# Walking through a minibinder interface with an HNH endonuclease

The target is an HNH endonuclease, possibly a single domain of it: MTAGREDETGGPISGGPIDFDRLAVIRERFATDDRFTEVNDQPSFAPERLVCQYDRRLYPDRVQSARLEIVWFESGDFSLHYHETHETGAFNHRWDRHPSGHNTRDHIHPGPEAPTPGDDTTHPTDWRDVLSMALSEIDDRQRGFWIR

The starting design is a 75-residue minibinder: VSVRDDLPRGYLFEIDGAAFSVFVLLENGRLVYHVFDADEFEELEVAERPIPDSRDGVDREARRLARRARRRQRQ

Predicted starting complex, target first:
Amino acid sequence: MTAGREDETGGPISGGPIDFDRLAVIRERFATDDRFTEVNDQPSFAPERLVCQYDRRLYPDRVQSARLEIVWFESGDFSLHYHETHETGAFNHRWDRHPSGHNTRDHIHPGPEAPTPGDDTTHPTDWRDVLSMALSEIDDRQRGFWIR
Amino acid sequence: VSVRDDLPRGYLFEIDGAAFSVFVLLENGRLVYHVFDADEFEELEVAERPIPDSRDGVDREARRLARRARRRQRQ
Repeated sequence: MTAGREDETGGPISGGPIDFDRLAVIRERFATDDRFTEVNDQPSFAPERLVCQYDRRLYPDRVQSARLEIVWFESGDFSLHYHETHETGAFNHRWDRHPSGHNTRDHIHPGPEAPTPGDDTTHPTDWRDVLSMALSEIDDRQRGFWIR
Repeated sequence: VSVRDDLPRGYLFEIDGAAFSVFVLLENGRLVYHVFDADEFEELEVAERPIPDSRDGVDREARRLARRARRRQRQ
């Protein structure tokens, strides 16, 4: 039980300083990855996340666009958000590591709607393995569009 | 380690289901904190402060400003 309600005028707080160096390394790694057509800091003047646009050729016509958004904190916490825009709707899936009132620190908000609360899980410790996990799951979904 | 060497510095906070970002830069010998609603990407406040003695001071002020932004939304 925290005293935050009385001693502070807000509820619990999560997040913190963004790991700009980590995002820069990820940006450079992904900039040469053929899956993406663009890899940009957003916003460009005050980068808080990396936005990676998927090549449209990986998707059937009904999927109008798809992207992966990446936030990484100096603490090692992160948020990965995979989003598809469809002609009539969207697909959203998130992989998270951060304190939560509804889930363990490591959790996911599974597609298509990324509901809260999500599902508790354990993500890899190494950031490279976290990204490989997410990219692999996205690859599997992409291939699934083409399986009869 | 100098605060100046760590600038610009960005933050992303989540408070009671709302997201806020804080971007901190050095301007005219003072720190300028830009506070945004991270969901709408709307600037909510710009605050100027003296340079604190440590990075922890910057972190605490950024967090304090994000809490203030949340409090103001609930009004």

The binder's first strand lies along a glycine-rich target loop, making backbone hydrogen bonds to its Ser14, Gly16 and Ile18. Several binder side chains gather around target Ile13, while the second strand meets target Phe45, Ala46 and Glu48.

All structures and binding effects here are computed estimates that await experimental confirmation. Each round modifies the current lead, initially the starting design.

## Round 1: Glutamate in place of Arg63

When glutamate is introduced in place of Arg63, predicted binding improves. Both side chains reach from the binder's helix to target Ile13, and binder Arg9 loses its contact with target Pro17, so the contacts do not explain the gain. The replacement is kept.

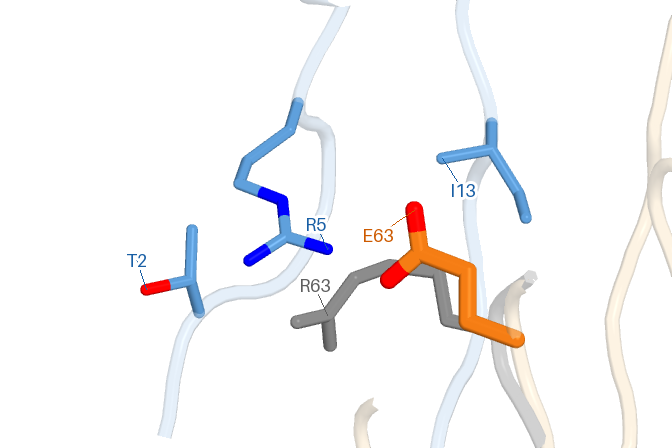
Glutamate (orange) in place of Arg63 (gray), with target Thr2, Arg5 and Ile13 in blue. In every panel, a dashed line is a polar contact in that particular model; some don't hold up in repeat predictions, and the text doesn't count them.

## Round 2: Glutamate in place of Arg4

The short version for glutamate in place of Arg4: likely no change in binding. This loop position has no lasting target contact with either charge. Arg4 stays.

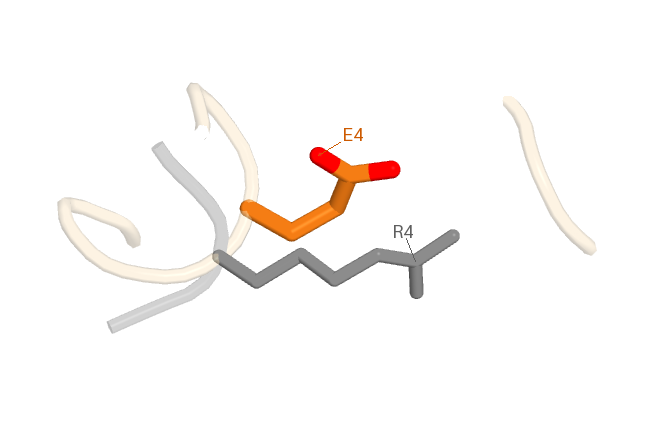
Glutamate in place of Arg4, with no target residue close enough to draw.

## Round 3: Alanine in place of Gly10, glutamate in place of Phe41

Against the current lead, the variant with alanine in place of Gly10 and glutamate in place of Phe41 wins on predicted affinity. Ala10 keeps the backbone bond to target Ile18 and adds packing against target Ile18, Phe20 and Ala46. Glu41 gives up the ring's contacts with target Pro43 and Phe45. The new methyl group plausibly fills a small gap, though neither replacement is tested alone. Both carry forward.

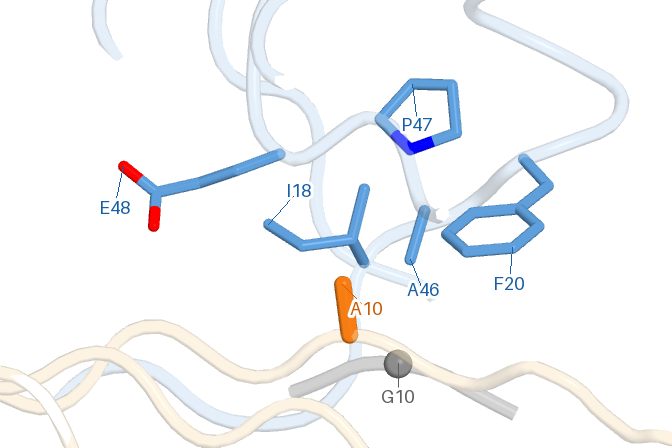
Alanine in place of Gly10, near target Ile18, Phe20 and Ala46.

## Round 4: Glutamate in place of Asp6, tyrosine in place of Glu14, aspartate in place of Glu45

Assuming the binder acquires Glu6, Tyr14 and Asp45, the complex is expected to be more stable. On the first strand, Tyr14 retains the backbone bond to target Ser14 and now rests against target Gly15 and Phe73. Positions 6 and 45 remain outside the interface, making the aromatic ring the likeliest, though unproven, contributor. All three are kept.

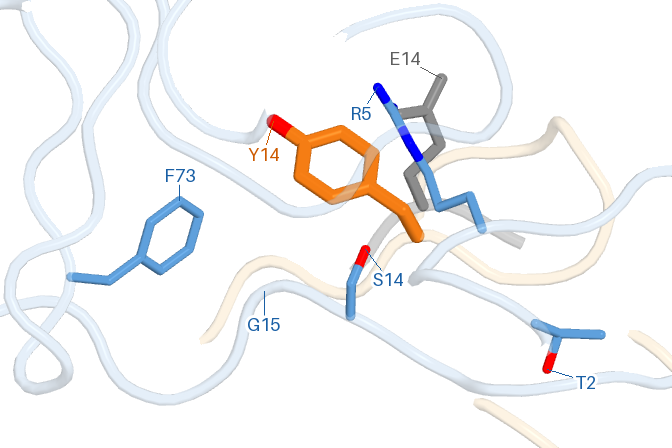
Tyrosine in place of Glu14, near target Ser14, Gly15 and Phe73.

## Round 5: Leucine in place of Ala10

Relative to the current lead, leucine in place of Ala10 makes the modelled interaction weaker. Leucine reaches target Phe20, but the binder shifts and its Phe23 leaves target Pro43, Phe45 and Glu48. The space seems too small for leucine, and Ala10 stays.

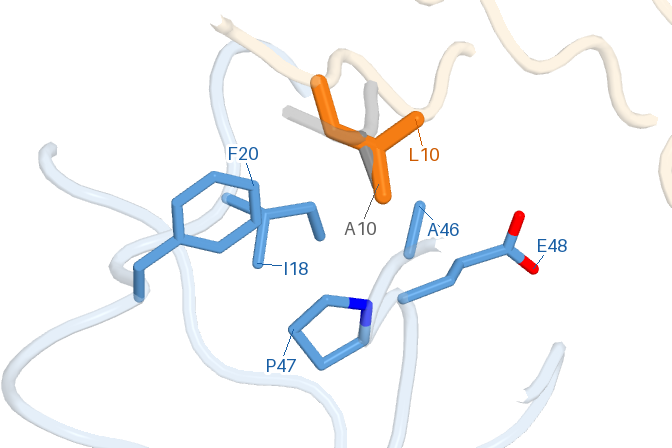
Leucine in place of Ala10, near target Ile18, Phe20 and Ala46.

## Round 6: Tryptophan in place of Arg67

When tryptophan is introduced in place of Arg67, predicted binding is essentially unchanged. Either helix residue leans on target Ile13, suggesting that arginine's hydrocarbon stem already covers it adequately. Arg67 stays.

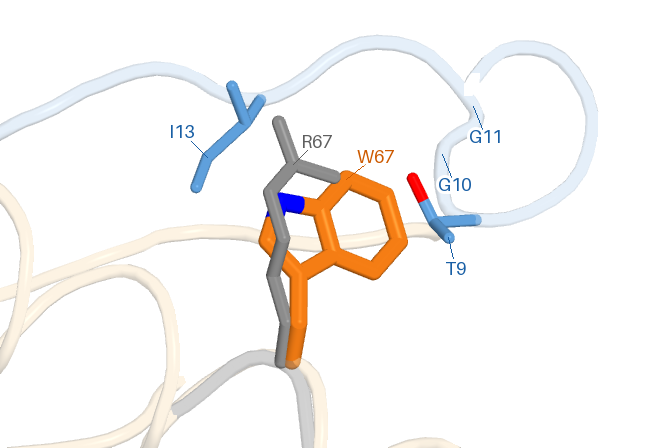
Tryptophan in place of Arg67, near target Gly11 and Ile13.

## Round 7: Glycine in place of Arg9, glutamate in place of Tyr14

The short version for glycine in place of Arg9 with glutamate in place of Tyr14: much worse predicted binding. Glycine forfeits arginine's salt bridge to target Glu74 and its hydrogen bond to the backbone of target Ile18. Glu14 keeps its backbone bond but loses target Gly15 and Phe73. Both ends of the strand lose support, so either replacement could be responsible. Neither is kept.

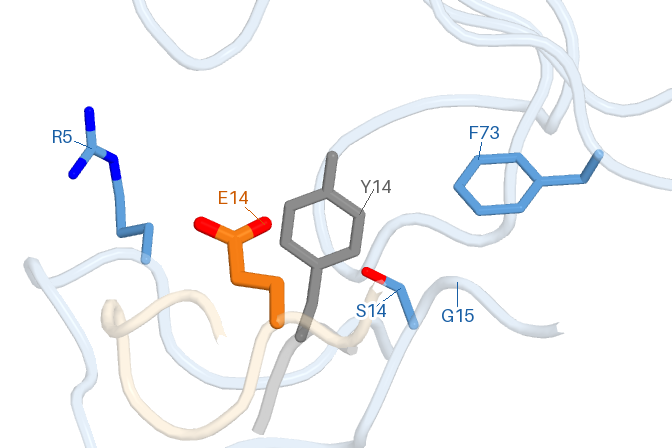
Glutamate in place of Tyr14, near target Ser14, Gly15 and Phe73.

## Round 8: Glutamate in place of Tyr14, aspartate in place of Leu25

Against the current lead, the Glu14 and Asp25 variant loses heavily on computed affinity. The tyrosine's packing disappears again, and on the second strand Asp25 abandons leucine's contact with target Phe45. Carboxylates are probably poor partners for these nonpolar surfaces, and a new salt bridge from binder Glu63 to target Arg5 does not compensate. The pair is dropped.

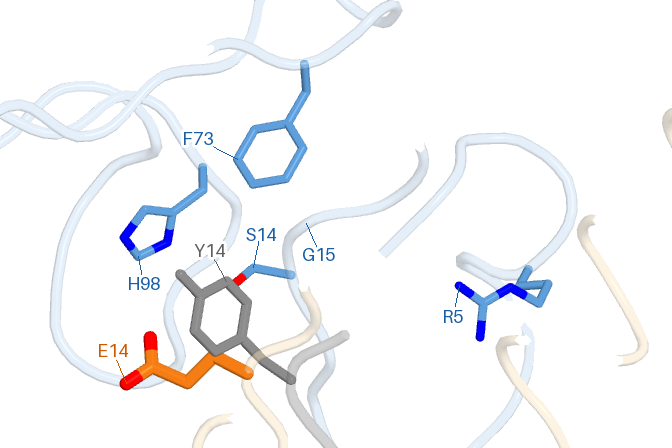
Glutamate in place of Tyr14, near target Arg5, Gly15, Phe73 and His98.

## Round 9: Valine in place of Ser21

Assuming the binder acquires valine in place of Ser21, the complex is predicted to be far less stable. This second-strand serine hydrogen-bonds to target Glu48, whereas valine can only press against it. The binder shifts, and its Tyr14 loses target Phe73. Covering a carboxylate while removing its polar partner is the likely cost. Ser21 stays.

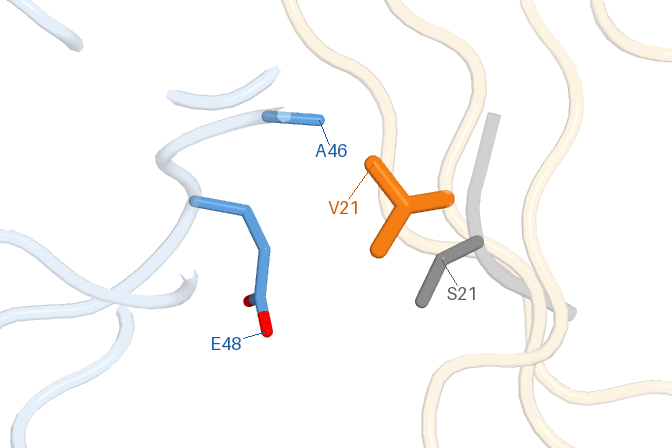
Valine in place of Ser21, near target Ala46 and Glu48.

## Round 10: Alanine in place of Arg74

Relative to the current lead, alanine in place of Arg74 makes the modelled interaction neither stronger nor weaker. Near the end of the binder's helix, neither residue steadily engages the target. Arg74 stays.

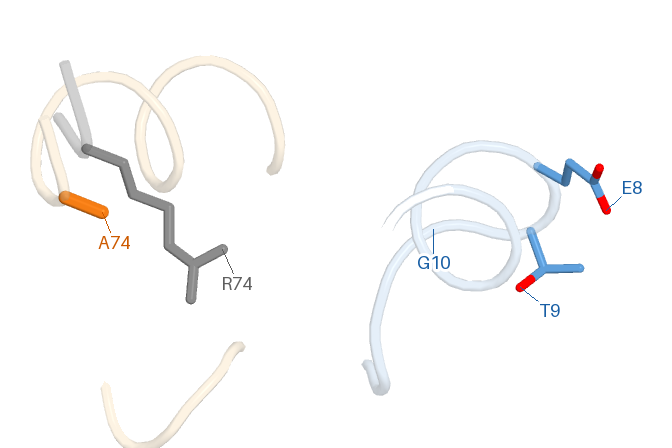
Alanine in place of Arg74, with target Glu8, Thr9 and Gly10.

## Round 11: Isoleucine in place of Tyr11, histidine in place of Tyr14, tyrosine in place of Arg74

When Ile11, His14 and Tyr74 are introduced together, predicted binding is greatly weakened. The original tyrosines cover target Gly15, Gly16, Pro17 and Phe73. The variant cannot be placed reliably on the target, so its contacts cannot reveal which replacement matters. None is kept.

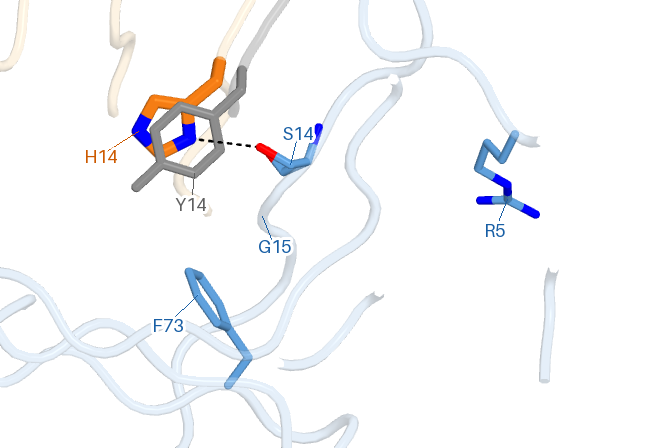
Histidine in place of Tyr14, with target Ser14, Gly15 and Phe73.

## Round 12: Glutamine in place of Tyr11

The short version for glutamine in place of Tyr11: no appreciable change expected. Glutamine still lies against target Gly16 and Pro17, so a ring seems unnecessary here, although some packing is lost elsewhere. Tyr11 stays.

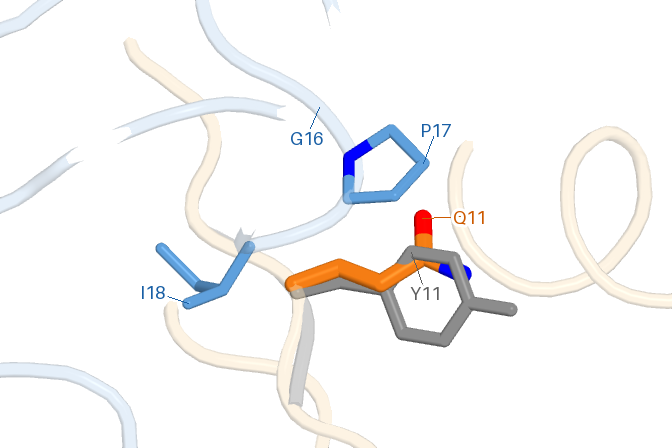
Glutamine in place of Tyr11, near target Gly16, Pro17 and Ile18.

## Round 13: Arginine in place of Ala10, histidine in place of Phe13

Against the current lead, the Arg10 and His13 variant loses on predicted affinity. Arginine adds a hydrogen bond to the backbone of target Pro47, but histidine loses phenylalanine's hold on target Ile13 and only grazes the loop. The binder shifts and its Phe23 disengages, as in round 5. Crowding and lost packing may both contribute, and neither replacement is kept.

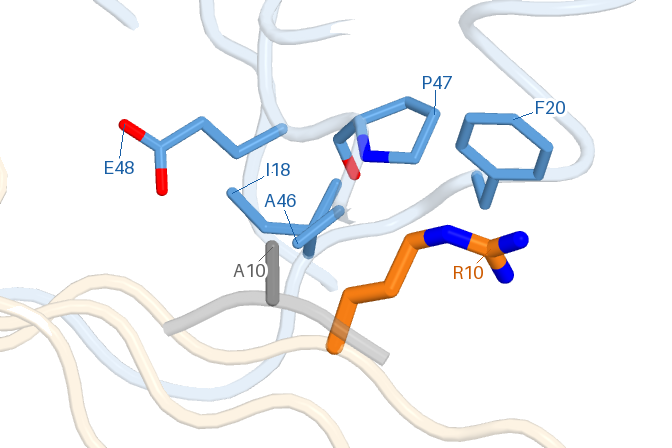
Arginine in place of Ala10, near target Ile18, Phe20 and Pro47.

## Round 14: Valine in place of Ile15

Assuming the binder acquires valine in place of Ile15, the modelled complex is about as stable as before. Though one carbon smaller, valine still reaches target Ile13 from the first strand. Ile15 stays.

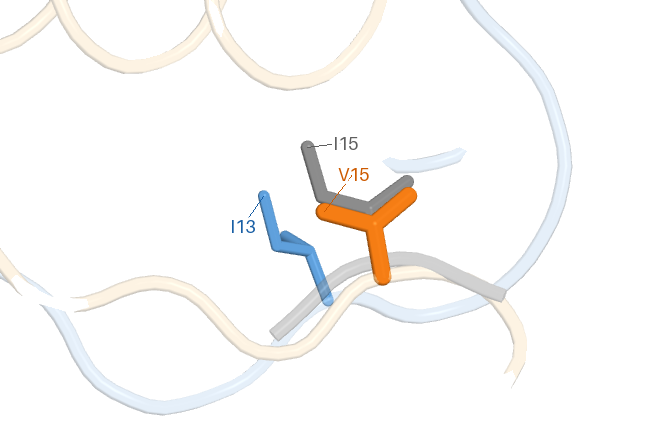
Valine in place of Ile15, beside target Ile13.

## Round 15: Tryptophan in place of Phe13

Relative to the current lead, tryptophan in place of Phe13 leaves the predicted interaction about equally strong. The larger ring keeps target Ile13 and Gly16 and adds Gly15, apparently finding room but little benefit. Phe13 stays.

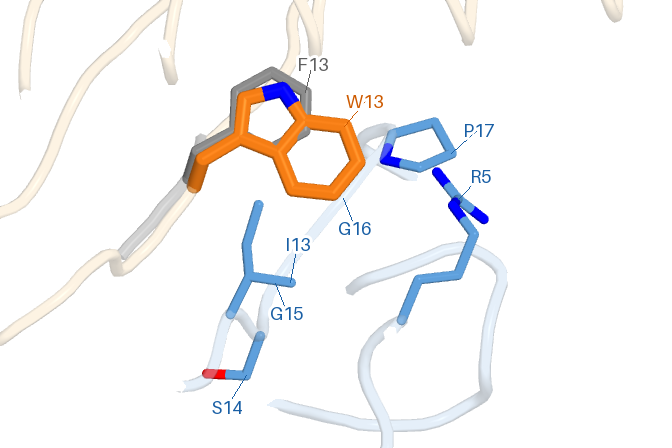
Tryptophan in place of Phe13, near target Ile13, Gly15 and Gly16.

## Round 16: Threonine in place of Ala10

When threonine is introduced in place of Ala10, computed binding weakens. Threonine hydrogen-bonds to the backbone of target Ala46 and reaches target Phe20 and Pro47. However, binder Phe23 loses target Pro43 and Glu48, and binder Tyr14 loses target Gly15. Even modest bulk here seems to disturb packing elsewhere. Ala10 stays.

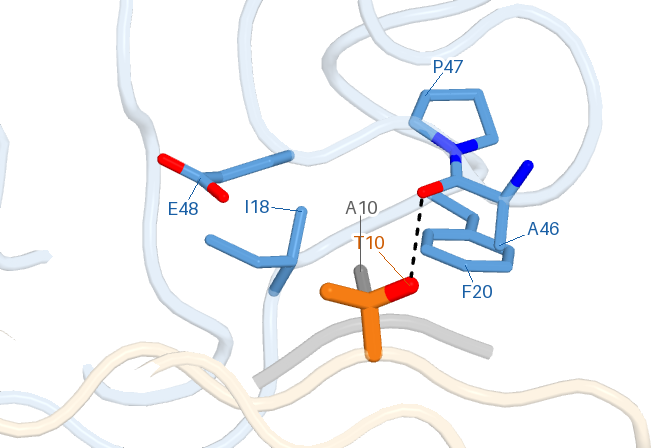
Threonine in place of Ala10, near target Phe20, Ala46 and Pro47.

## Round 17: Methionine in place of Ala10, tyrosine in place of Leu12, serine in place of Asp16

The short version for Met10, Tyr12 and Ser16 together: far worse predicted binding. In the current lead, Leu12 nestles against target Glu48, Val71 and Phe73, Ala10 also meets Glu48, and loop residue Asp16 has no lasting target contact. Enlarging two neighbouring interface side chains may overfill the site, but no dependable model of the complex emerges to check this. None is kept.

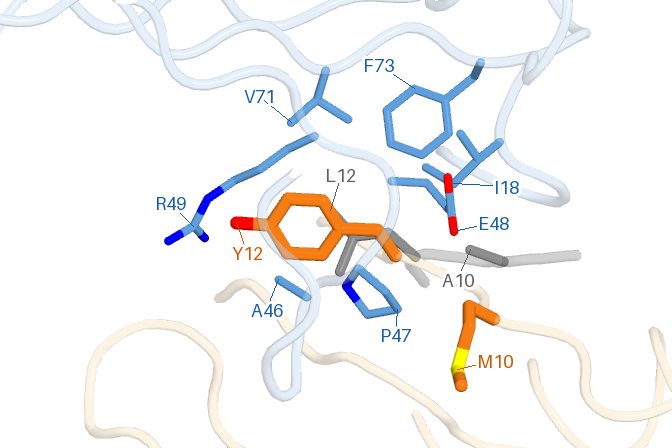
Tyrosine in place of Leu12 and methionine in place of Ala10, with target Ile18, Glu48, Val71 and Phe73.

## The final design and what the target wants

The best design overall comes from round 4: VSVRDELPRAYLFYIDGAAFSVFVLLENGRLVYHVFDADEEEELDVAERPIPDSRDGVDREAERLARRARRRQRQ

It carries Glu6, Ala10, Tyr14, Glu41, Asp45 and Glu63, and is predicted to bind far better than the start, through a confidently modelled interface.

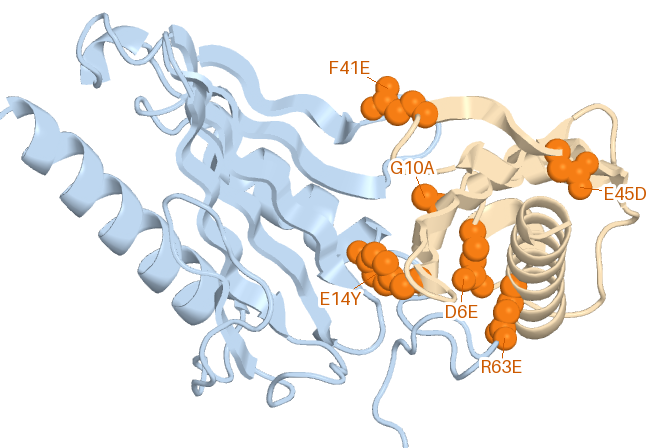
The final complex, with the target pale blue, the binder pale orange and side chains that differ from the start as orange spheres.

The predictions favor a strand paired with the target loop through the backbone of binder positions 10, 12 and 14. Position 10 appears to need a small side chain, since every variant with something larger than alanine fares worse. Leucine at 12 and tyrosine at 14 share target Phe73, although the evidence for both comes from combined replacements.

Around that strand, the favored design has Ser21 hydrogen-bonding to target Glu48, nonpolar Phe23 and Leu25 against target Phe45, and Arg9 and Arg55 paired with target Glu74. Binder positions 13, 15, 63 and 67 surround target Ile13 and accept some variation that preserves this packing, as position 11 does beside target Pro17.

The predictions argue against bulk at position 10, against trading the hydroxyl at 21 for a nonpolar group and, less directly, against acids at 14 and 25 or removing the side chain of Arg9.